# Side-chain replacements in a nanobody against a muconolactone isomerase domain protein

The target was a muconolactone isomerase domain-containing protein from Gammaproteobacteria, and the sequence used may represent just one domain. Its binding site combined a helical surface with nearby loops and a strand. The binder was a nanobody (VHH) of 116 residues.

Target sequence: MLYLLDVQIDYNAIGDRMDELMPAEWEQTEAMIRSGKLLGLWRKANAKGVVAVWDMADHVALNEQIRKMPLYPYMSQVEVVPLVPHPRYPEFAQAAAGLRERISEEE

Starting nanobody: EVQLVESGGGLVQAGGSLRLSCAASGSLSDIFVEGWYRQAPGKQRVVVASILGGVLILYSNSVKGRFTISRDNAKNTVYLQMNSLKPEDTAVYYCWLMLESPEKYWGQGTQVTVSS

Predicted starting complex, target first:
């Protein structure tokens, strides 16, 4: 199932833990890329968070993965919008799925 | 490889000002976060001020309103303007950055001593 995540991060609250937590966050992000669960990731232009598109099995799996992220305690806002492929442009969602499939074959 | 060189430290009386500089050189890629840490004798190194993603400025509560971080993109140099200095600001100040890669680099440190 596809989800858009709009995440606000309180980087000031991270403080001294930036050195520890950011590499750990990126390790989890890379694991999600390798498993085909992360289809898109953008840093907000104001740098206060990210927008992502995740492909998760269900709402339970989505919530579990959000809570596993090293930055979860510092996510001051998490908005989730469940998505379906646009019915007029199904090939756009197929292009994203094709990228996920190629990443899975490398593992 | 990135090299960071701090300058501008020294001895100053309480209420005085100093400006620290950190010149970055070498194979700079995209910078995720850059700024300043400090370490007082016998204490942990702690964050002072940072610039995240080139746009988001962050300060520790102990320095808000007294310190100002800024960047000169043409010189690849980050500045820390320190005003209204207090004895508790006495520390070794380290320039720091993390690249998007995410390689991390530290300067050698510059001593700031605030007397009486």
């Amino acid at each position: 199932m596809l989800y858009l995540l709009d995440v606000q991060i309180d980087y000031n609250a991270i403080g001294d833990r930036m050195d520890e937590l950011m590499p750990a966050e990126w390790e989890q992000t890379e694991a999600m890329i390798r498993s085909g669960k992360l289809l898109g990731l953008w840093r907000k232009a104001n740098a206060k968070g990210v927008v992502a598109v995740w492909d998760m099995a269900d709402h339970v799996a989505l919530n579990e993965q959000i809570r596993k992220m090293p930055l979860y305690p510092y996510m001051s806002q998490v908005e989730v919008v469940p998505l379906v492929p646009h019915p007029r442009y199904p090939e756009f969602a197929q292009a994203a799925a094709g990228l996920r499939e190629r990443i899975s074959e490398e593992e | 490889e990135v090299q960071l060189v701090e300058s501008g430290g020294g001895l100053v009386q309480a209420g005085g000002s100093l400006r620290l500089s950190c010149a970055a050189s070498g194979s700079l890629s995209d910078i995720f976060v850059e700024g300043w840490y400090r370490q007082a004798p016998g204490k942990q190194r702690v964050v002072v001020a940072s610039i995240l993603g080139g746009v988001l400025i962050l300060y520790s509560n102990s320095v808000k309103g007294r310190f100002t971080i800024s960047r000169d993109n043409a010189k690849n140099t980050v500045y820390l303007q320190m005003n209204s200095l207090k004895p508790e600001d006495t520390a070794v100040y380290y320039c720091w950055l993390m690249l998007e890669s995410p390689e991390k680099y530290w300067g050698q440190g510059t001593q700031v001593t605030v007397s009486s």

Residues are numbered sequentially along each chain, without an antibody numbering scheme. On the target, helices supplied Tyr11, Asn12, Met18, Asp19, Met22, Pro23 and Trp26, and the strand supplied Arg43. Loops contributed Gly15, Asp16 and the stretch from Ala45 to Lys48. The nanobody approached with its three binding loops (CDR1, CDR2 and CDR3) and part of its framework.

All structures, and all gains or losses in binding, were computed rather than measured. Each trial made one or two replacements in the binder and compared the result with the baseline, the best design up to that point.

## Trial 1: Gly53Arg and Tyr59Phe

With Gly53Arg and Tyr59Phe in CDR2, the binder was predicted to bind far less readily. Gly53 had made no steady contact, while Tyr59 had formed a backbone hydrogen bond to the target's Asn12. The variant had no reliable pose. An arginine near the target's Arg43 might have been repelled, but the effects of the two replacements could not be separated.

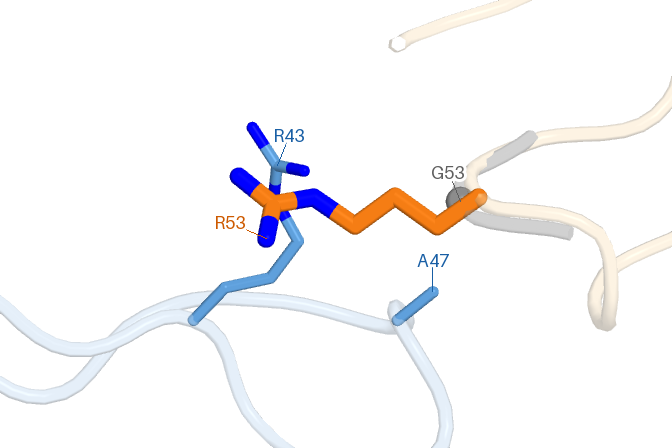
Gly53Arg laid onto the baseline pose near target Arg43 and Ala47, with the old side chain gray, the new one orange and target residues blue. The close-ups each come from a single predicted structure, whose polar contacts are dashed; the text counts only contacts that most of the models share.

## Trial 2: Gly53Leu and Glu100Leu

The variant carrying Gly53Leu in CDR2 and Glu100Leu in CDR3 roughly matched the baseline in predicted affinity. Leu53 gained contact with the target's Arg43 and Ala47. Position 100 exchanged its salt bridge with Arg43 for packing against Trp26. Elsewhere, binder Pro102 reached target Pro23, and binder Phe32 lost touch with Arg43. New nonpolar contacts may have offset the missing charge pair. Neither replacement was kept.

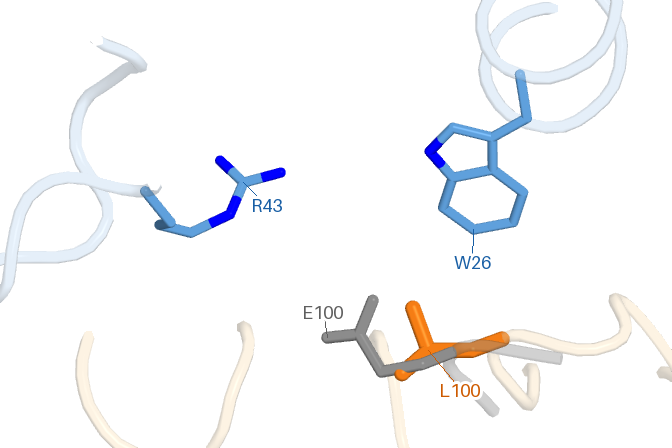
Glu100Leu beside target Trp26 and Arg43.

## Trial 3: Glu100Trp

Predicted binding with Glu100Trp worsened sharply. The tryptophan lay against the target's Trp26 and Arg43, but the salt bridge was gone, and binder Phe32 again lost its Arg43 contact. A bulky aromatic ring was apparently a poor substitute for the charge pair, at least without other changes.

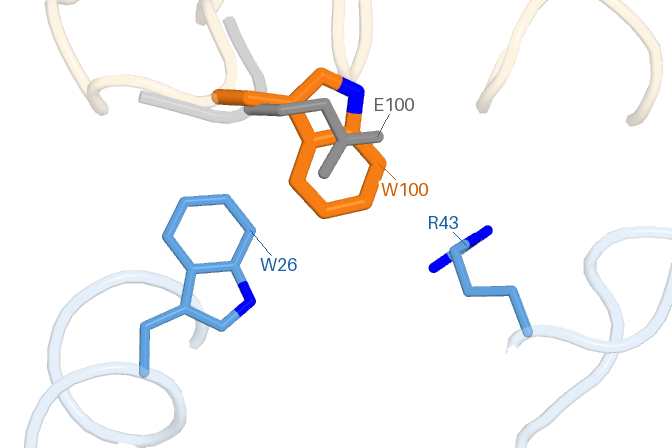
Glu100Trp with target Trp26 and Arg43.

## Trial 4: Leu58Tyr

When Leu58Tyr was made in CDR2, the binder was expected to bind much worse. Leucine had rested against the target's Tyr11 and Asn12, and with tyrosine the complex could not be modelled with confidence. The longer, rigid side chain may have been hard to fit there.

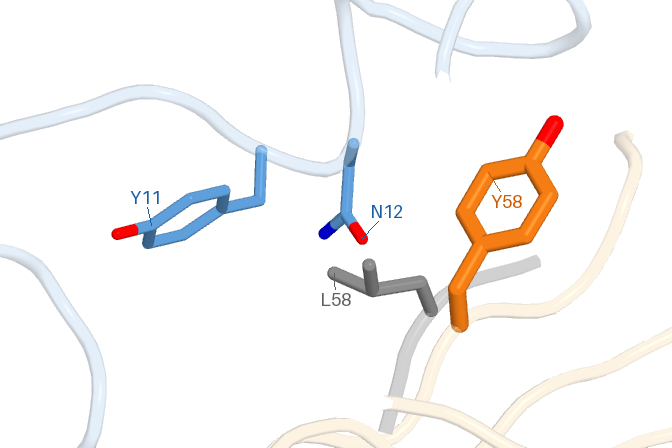
Leu58Tyr next to target Tyr11 and Asn12.

## Trial 5: Val55Pro and Leu58Ile

Given Val55Pro and Leu58Ile, the binder was predicted to engage the target far less readily. These CDR2 positions had touched the target's Asn46 and its Tyr11 and Asn12, respectively, and no dependable pose remained. Proline restricts the backbone and isoleucine branches closer to it than leucine does, so either could have disturbed the loop.

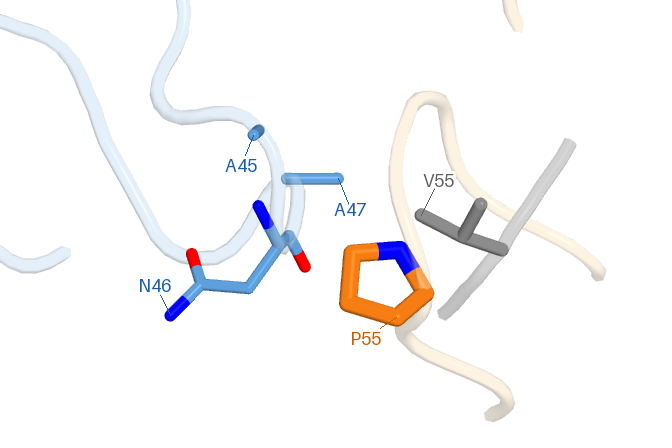
Val55Pro superimposed on the baseline pose, near target Ala45, Asn46 and Ala47.

## Trial 6: Tyr59Ser

The Tyr59Ser variant rose above the baseline in predicted affinity. Serine kept the backbone hydrogen bond to the target's Asn12, an interaction that needs no aromatic ring. The unchanged contact did not explain the gain, although a small side chain may have let this end of CDR2 settle more comfortably. Tyr59Ser was carried forward in the new baseline.

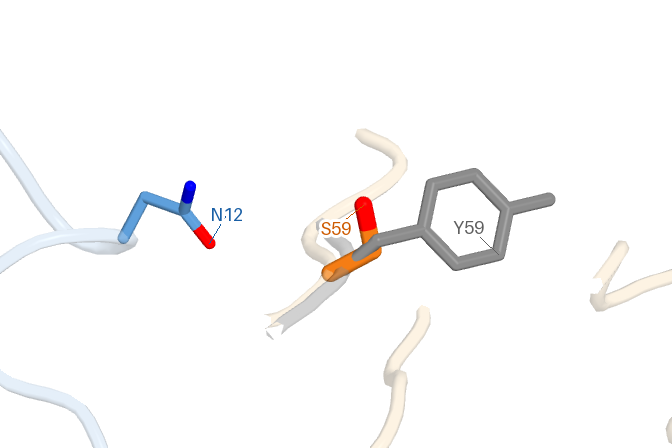
Tyr59Ser alongside target Asn12.

## Trial 7: Lys104Arg

Modelled binding with Lys104Arg in CDR3 fell steeply. In the baseline, lysine lay against the target's Asp19 and donated a hydrogen bond to its backbone. Arginine preserved the positive charge, yet gave no trustworthy pose. This suggested that the reach and compact tip of lysine mattered as well as its charge.

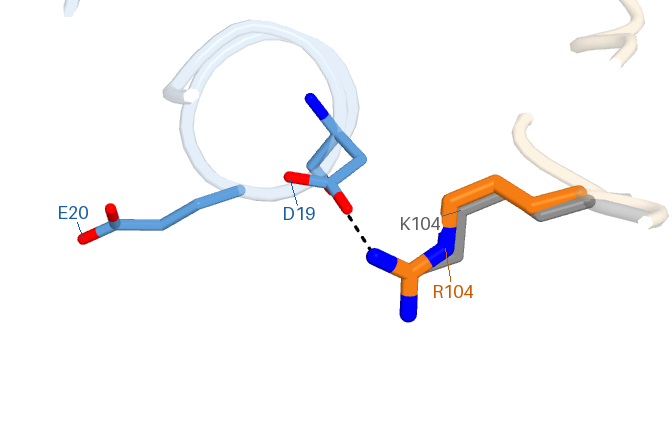
Lys104Arg near target Asp19 and Glu20.

## Trial 8: Leu58Phe

Once Leu58Phe was made, the binder was expected to bind far worse. No convincing pose replaced the one in which leucine met the target's Tyr11 and Asn12. Phenylalanine lacks the hydroxyl of tyrosine, so the similar outcomes pointed to the size or shape of the ring as the likely difficulty.

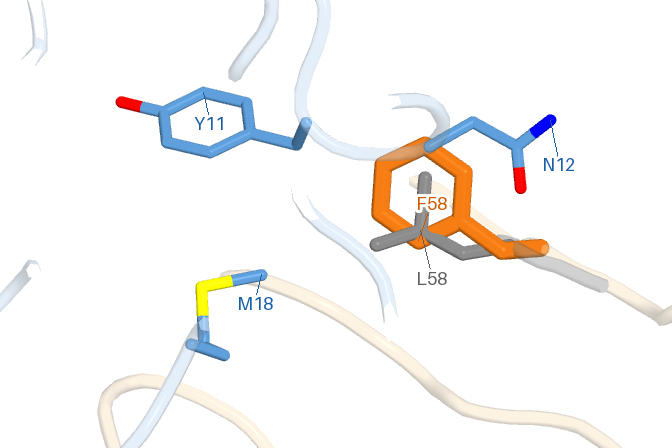
Leu58Phe among target Tyr11, Asn12 and Met18.

## Trial 9: Glu100Pro

Carrying Glu100Pro, the binder was predicted to bind much less readily. Proline could not supply the salt bridge to the target's Arg43, and the variant's placement became uncertain. Besides removing the charge, it may have forced an unsuitable bend on CDR3.

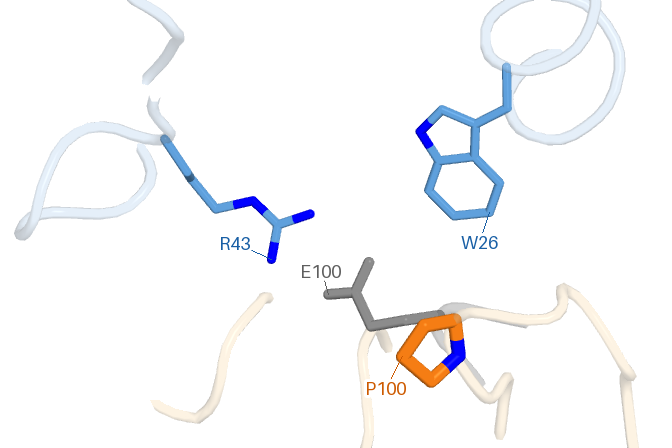
Glu100Pro overlaid on the baseline pose, with target Trp26 and Arg43.

## Trial 10: Phe32Val

The variant with Phe32Val in CDR1 dropped far below the baseline in computed affinity. Phenylalanine had spanned the target's Met22, Trp26 and Arg43, where a flat ring suits the nonpolar surfaces and can also lie against arginine. Valine, which yielded no reliable pose, was probably too short to cover that patch.

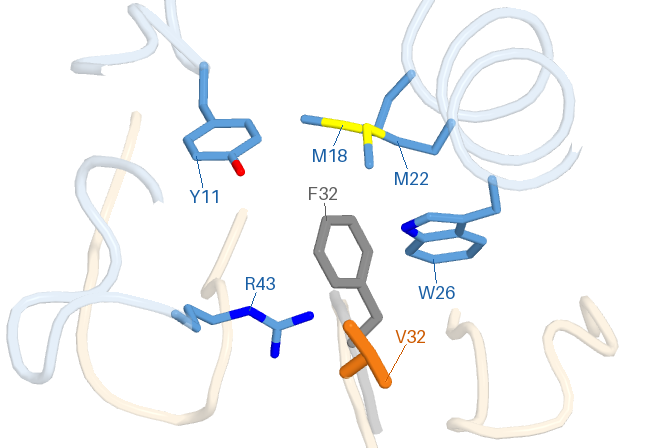
Phe32Val laid onto the baseline pose, facing target Tyr11, Met18, Met22, Trp26 and Arg43.

## Trial 11: Ser59Thr and Trp96Leu

Predicted binding with Ser59Thr and Trp96Leu worsened greatly. Ser59 had made the backbone hydrogen bond to the target's Asn12, and Trp96 in CDR3 had covered Met18 and Asp19. The variant could not be placed confidently. Leucine offers an aspartate no polar partner, and threonine adds a branch beside the backbone, but neither could be singled out as the cause.

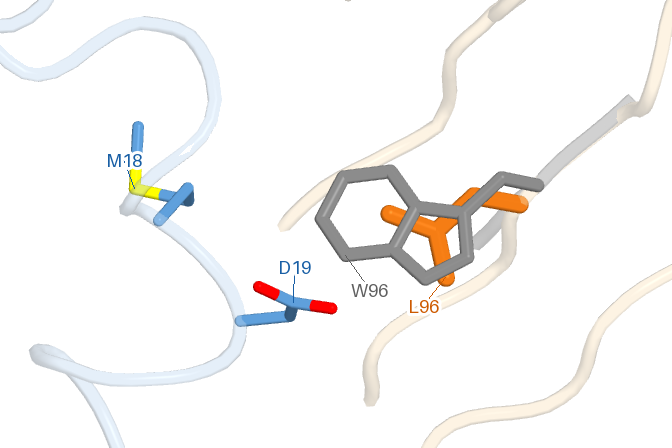
Trp96Leu beside target Met18 and Asp19.

## Trial 12: Ser59Thr and Glu100Asp

When Ser59Thr was paired with Glu100Asp, the binder was expected to bind much worse. Both the backbone hydrogen bond to the target's Asn12 and the salt bridge to Arg43 survived, so the contacts did not account for the loss. The shorter aspartate might have strained the bridge. Threonine had now appeared in two poorly performing pairs, though without being tested alone.

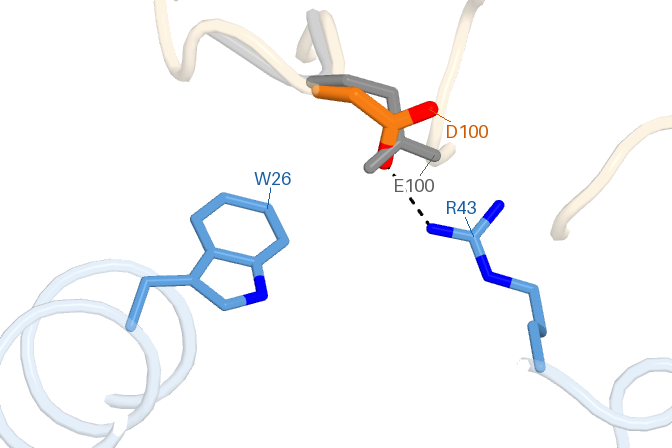
Glu100Asp with target Trp26 and Arg43.

## Trial 13: Trp96His

With Trp96His, the binder was predicted to bind more readily. Histidine gave up the tryptophan's contact with the target's Met18, but stayed against Asp19 and added a hydrogen bond to it. A smaller, polar ring plausibly suited this acidic residue better than a large, mostly nonpolar one. Trp96His joined Tyr59Ser in the baseline.

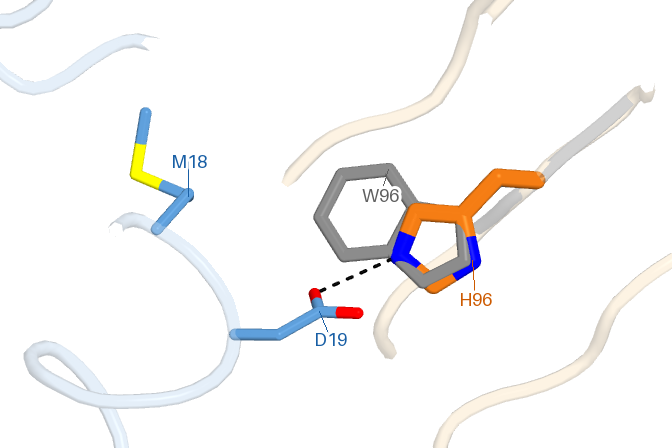
Trp96His next to target Met18 and Asp19.

## Trial 14: Phe32Met

The Phe32Met variant had far lower predicted affinity than the baseline. By this stage, Phe32 touched the target's Met18 as well as Met22, Trp26 and Arg43. Methionine is long and nonpolar, but it produced no dependable pose. Hydrophobicity alone seemed insufficient without the broad, rigid face of the ring.

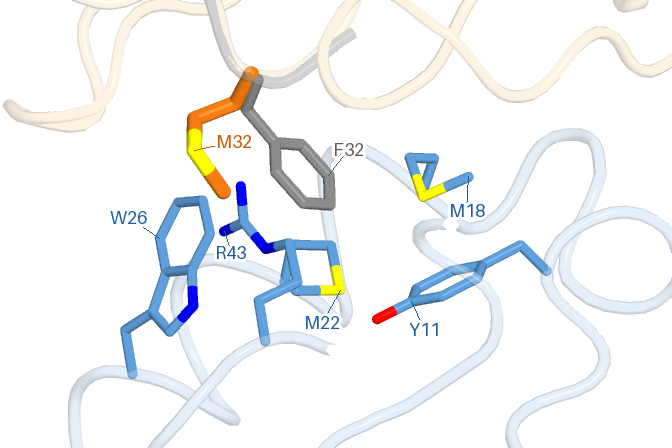
Phe32Met superimposed on the baseline pose, near target Tyr11, Met18, Met22, Trp26 and Arg43.

## Trial 15: Pro102Ile

Modelled binding with Pro102Ile in CDR3 held about steady. Proline had touched the target's Pro23 and Trp26, whereas isoleucine retained only Trp26. Neither the proline ring nor its contact with Pro23 therefore appeared essential. With no clear gain, the baseline was unchanged.

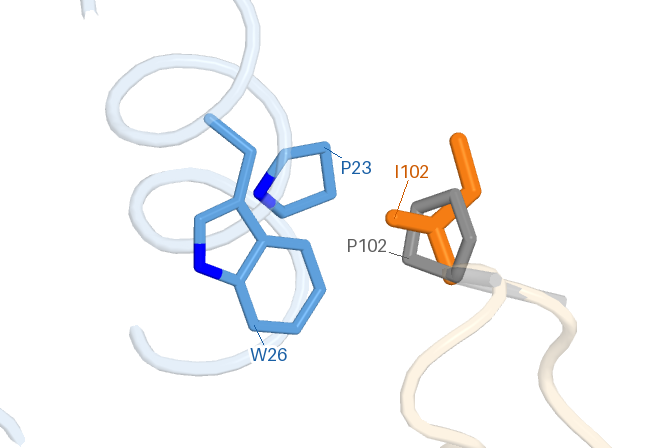
Pro102Ile beside target Pro23 and Trp26.

## Trial 16: Phe32Trp

When Phe32Trp was made, the binder was expected to bind worse. Tryptophan kept the contacts with the target's Met22, Trp26 and Arg43, and reached Tyr11 while losing Met18. The decline was milder than with valine or methionine. A large aromatic face apparently preserved the binding arrangement, although the double ring seemed to fit less well than phenylalanine.

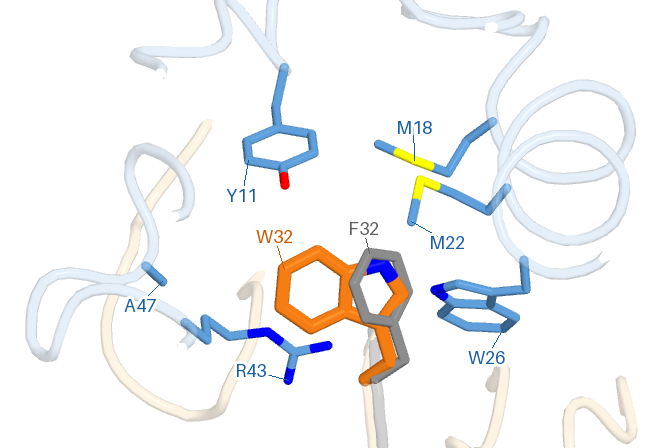
Phe32Trp among target Tyr11, Met18, Met22, Trp26, Arg43 and Ala47.

## Trial 17: Glu34Ile and Pro102Gly

Given Glu34Ile in CDR1 and Pro102Gly in CDR3, the binder was predicted to bind more readily. Position 34 made no steady target contact before or after. Gly102 lost the target's Pro23 and only grazed Trp26, and binder Phe32 no longer met Met18.

The contacts thus offered no explanation for the gain. Isoleucine may have improved the nanobody's own packing, or glycine may have relaxed CDR3, but neither was tested alone. Both replacements entered the baseline.

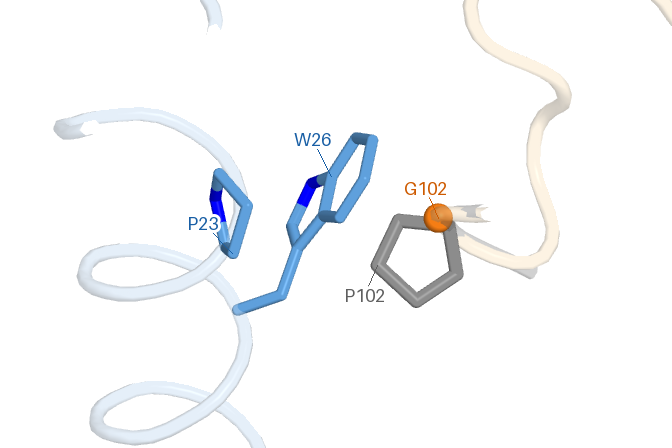
Pro102Gly near target Pro23 and Trp26.

## Trial 18: Phe32His and Leu56Ile

The variant combining Phe32His and Leu56Ile fell far below the baseline in computed affinity. Phe32 had covered the target's Met22, Trp26 and Arg43, while Leu56 in CDR2 had leaned on Ala47 and Lys48. No credible pose emerged. A smaller, polar ring at position 32 would be expected to cover that patch poorly, though the altered branching at 56 could also have contributed.

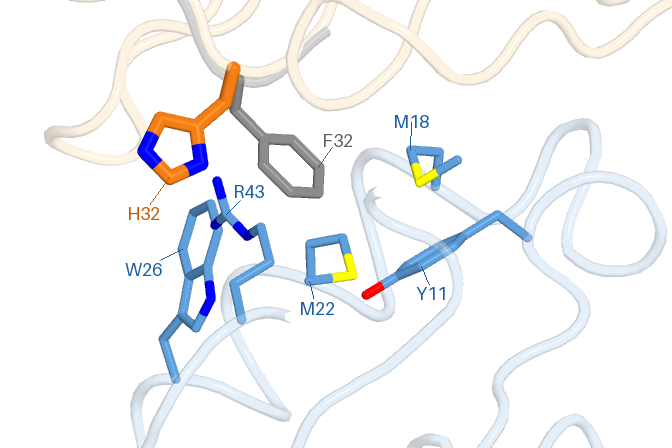
Phe32His overlaid on the baseline pose, facing target Tyr11, Met18, Met22, Trp26 and Arg43.

## Trial 19: Leu58Tyr

Predicted binding with Leu58Tyr, now made on the updated baseline, again worsened sharply. This time the model showed tyrosine touching the target's Asn12 but no longer Tyr11, and neighboring binder Ser59 lost its backbone hydrogen bond to Asn12. This supported the inference that a ring at position 58 pushed this part of CDR2 out of place.

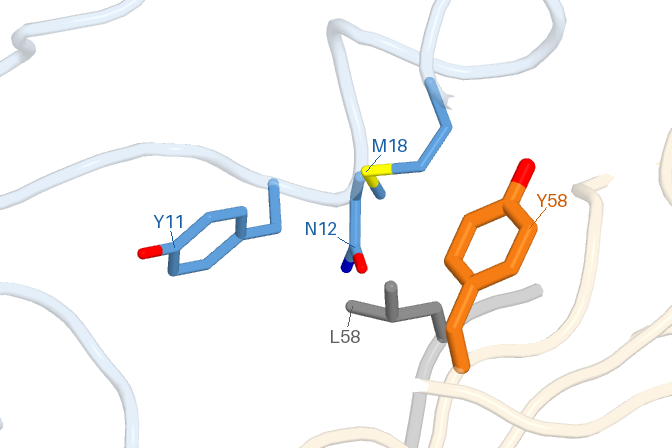
Leu58Tyr with target Tyr11, Asn12 and Met18.

## The final design

The best design came from trial 17 and carried Glu34Ile, Tyr59Ser, Trp96His and Pro102Gly. It was predicted to bind far better than the starting nanobody, and its interface was modelled with confidence.

Final nanobody: EVQLVESGGGLVQAGGSLRLSCAASGSLSDIFVIGWYRQAPGKQRVVVASILGGVLILSSNSVKGRFTISRDNAKNTVYLQMNSLKPEDTAVYYCHLMLESGEKYWGQGTQVTVSS

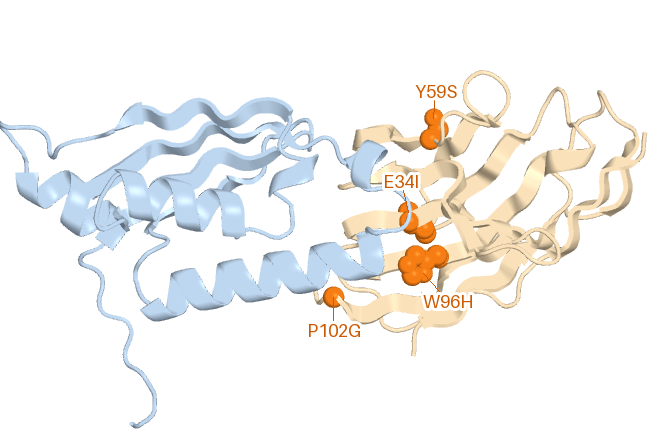
The whole final complex, with the target pale blue, the binder pale orange and side chains that differ from the start shown as orange spheres.

## What this target wants from a binder

The predictions favored a medium-sized, nonpolar aromatic ring at binder position 32, against the target's Met22, Trp26 and Arg43. Phenylalanine outperformed both smaller and larger alternatives. At binder position 58, they favored leucine against Tyr11 and Asn12, and aromatic rings were strongly disfavored. Next to it, small Ser59 was preferred to tyrosine while keeping the backbone hydrogen bond to Asn12.

The target's charged residues were best served by specific polar partners. Asp19 received hydrogen bonds from binder His96 and Lys104, and arginine could not stand in for that lysine. Arg43 paired with binder Glu100, where tryptophan and proline were poor choices and leucine broke even in a variant that also carried Gly53Leu.

Binder Val46 and Val47 met the target loop at Gly15 and Asp16, Leu52 met Tyr11, Val55 and Leu56 met the loop from Asn46 to Lys48, and Met98 met Asp19, Met22 and Trp26. None of these was varied alone, so their preferences remained open. Position 102 was more forgiving, accepting isoleucine or, together with Ile34, glycine. Overall, the predictions favored preserving the close fit at 32 and 58 and the polar partners of Asp19 and Arg43, and avoiding added bulk merely for the sake of more contact.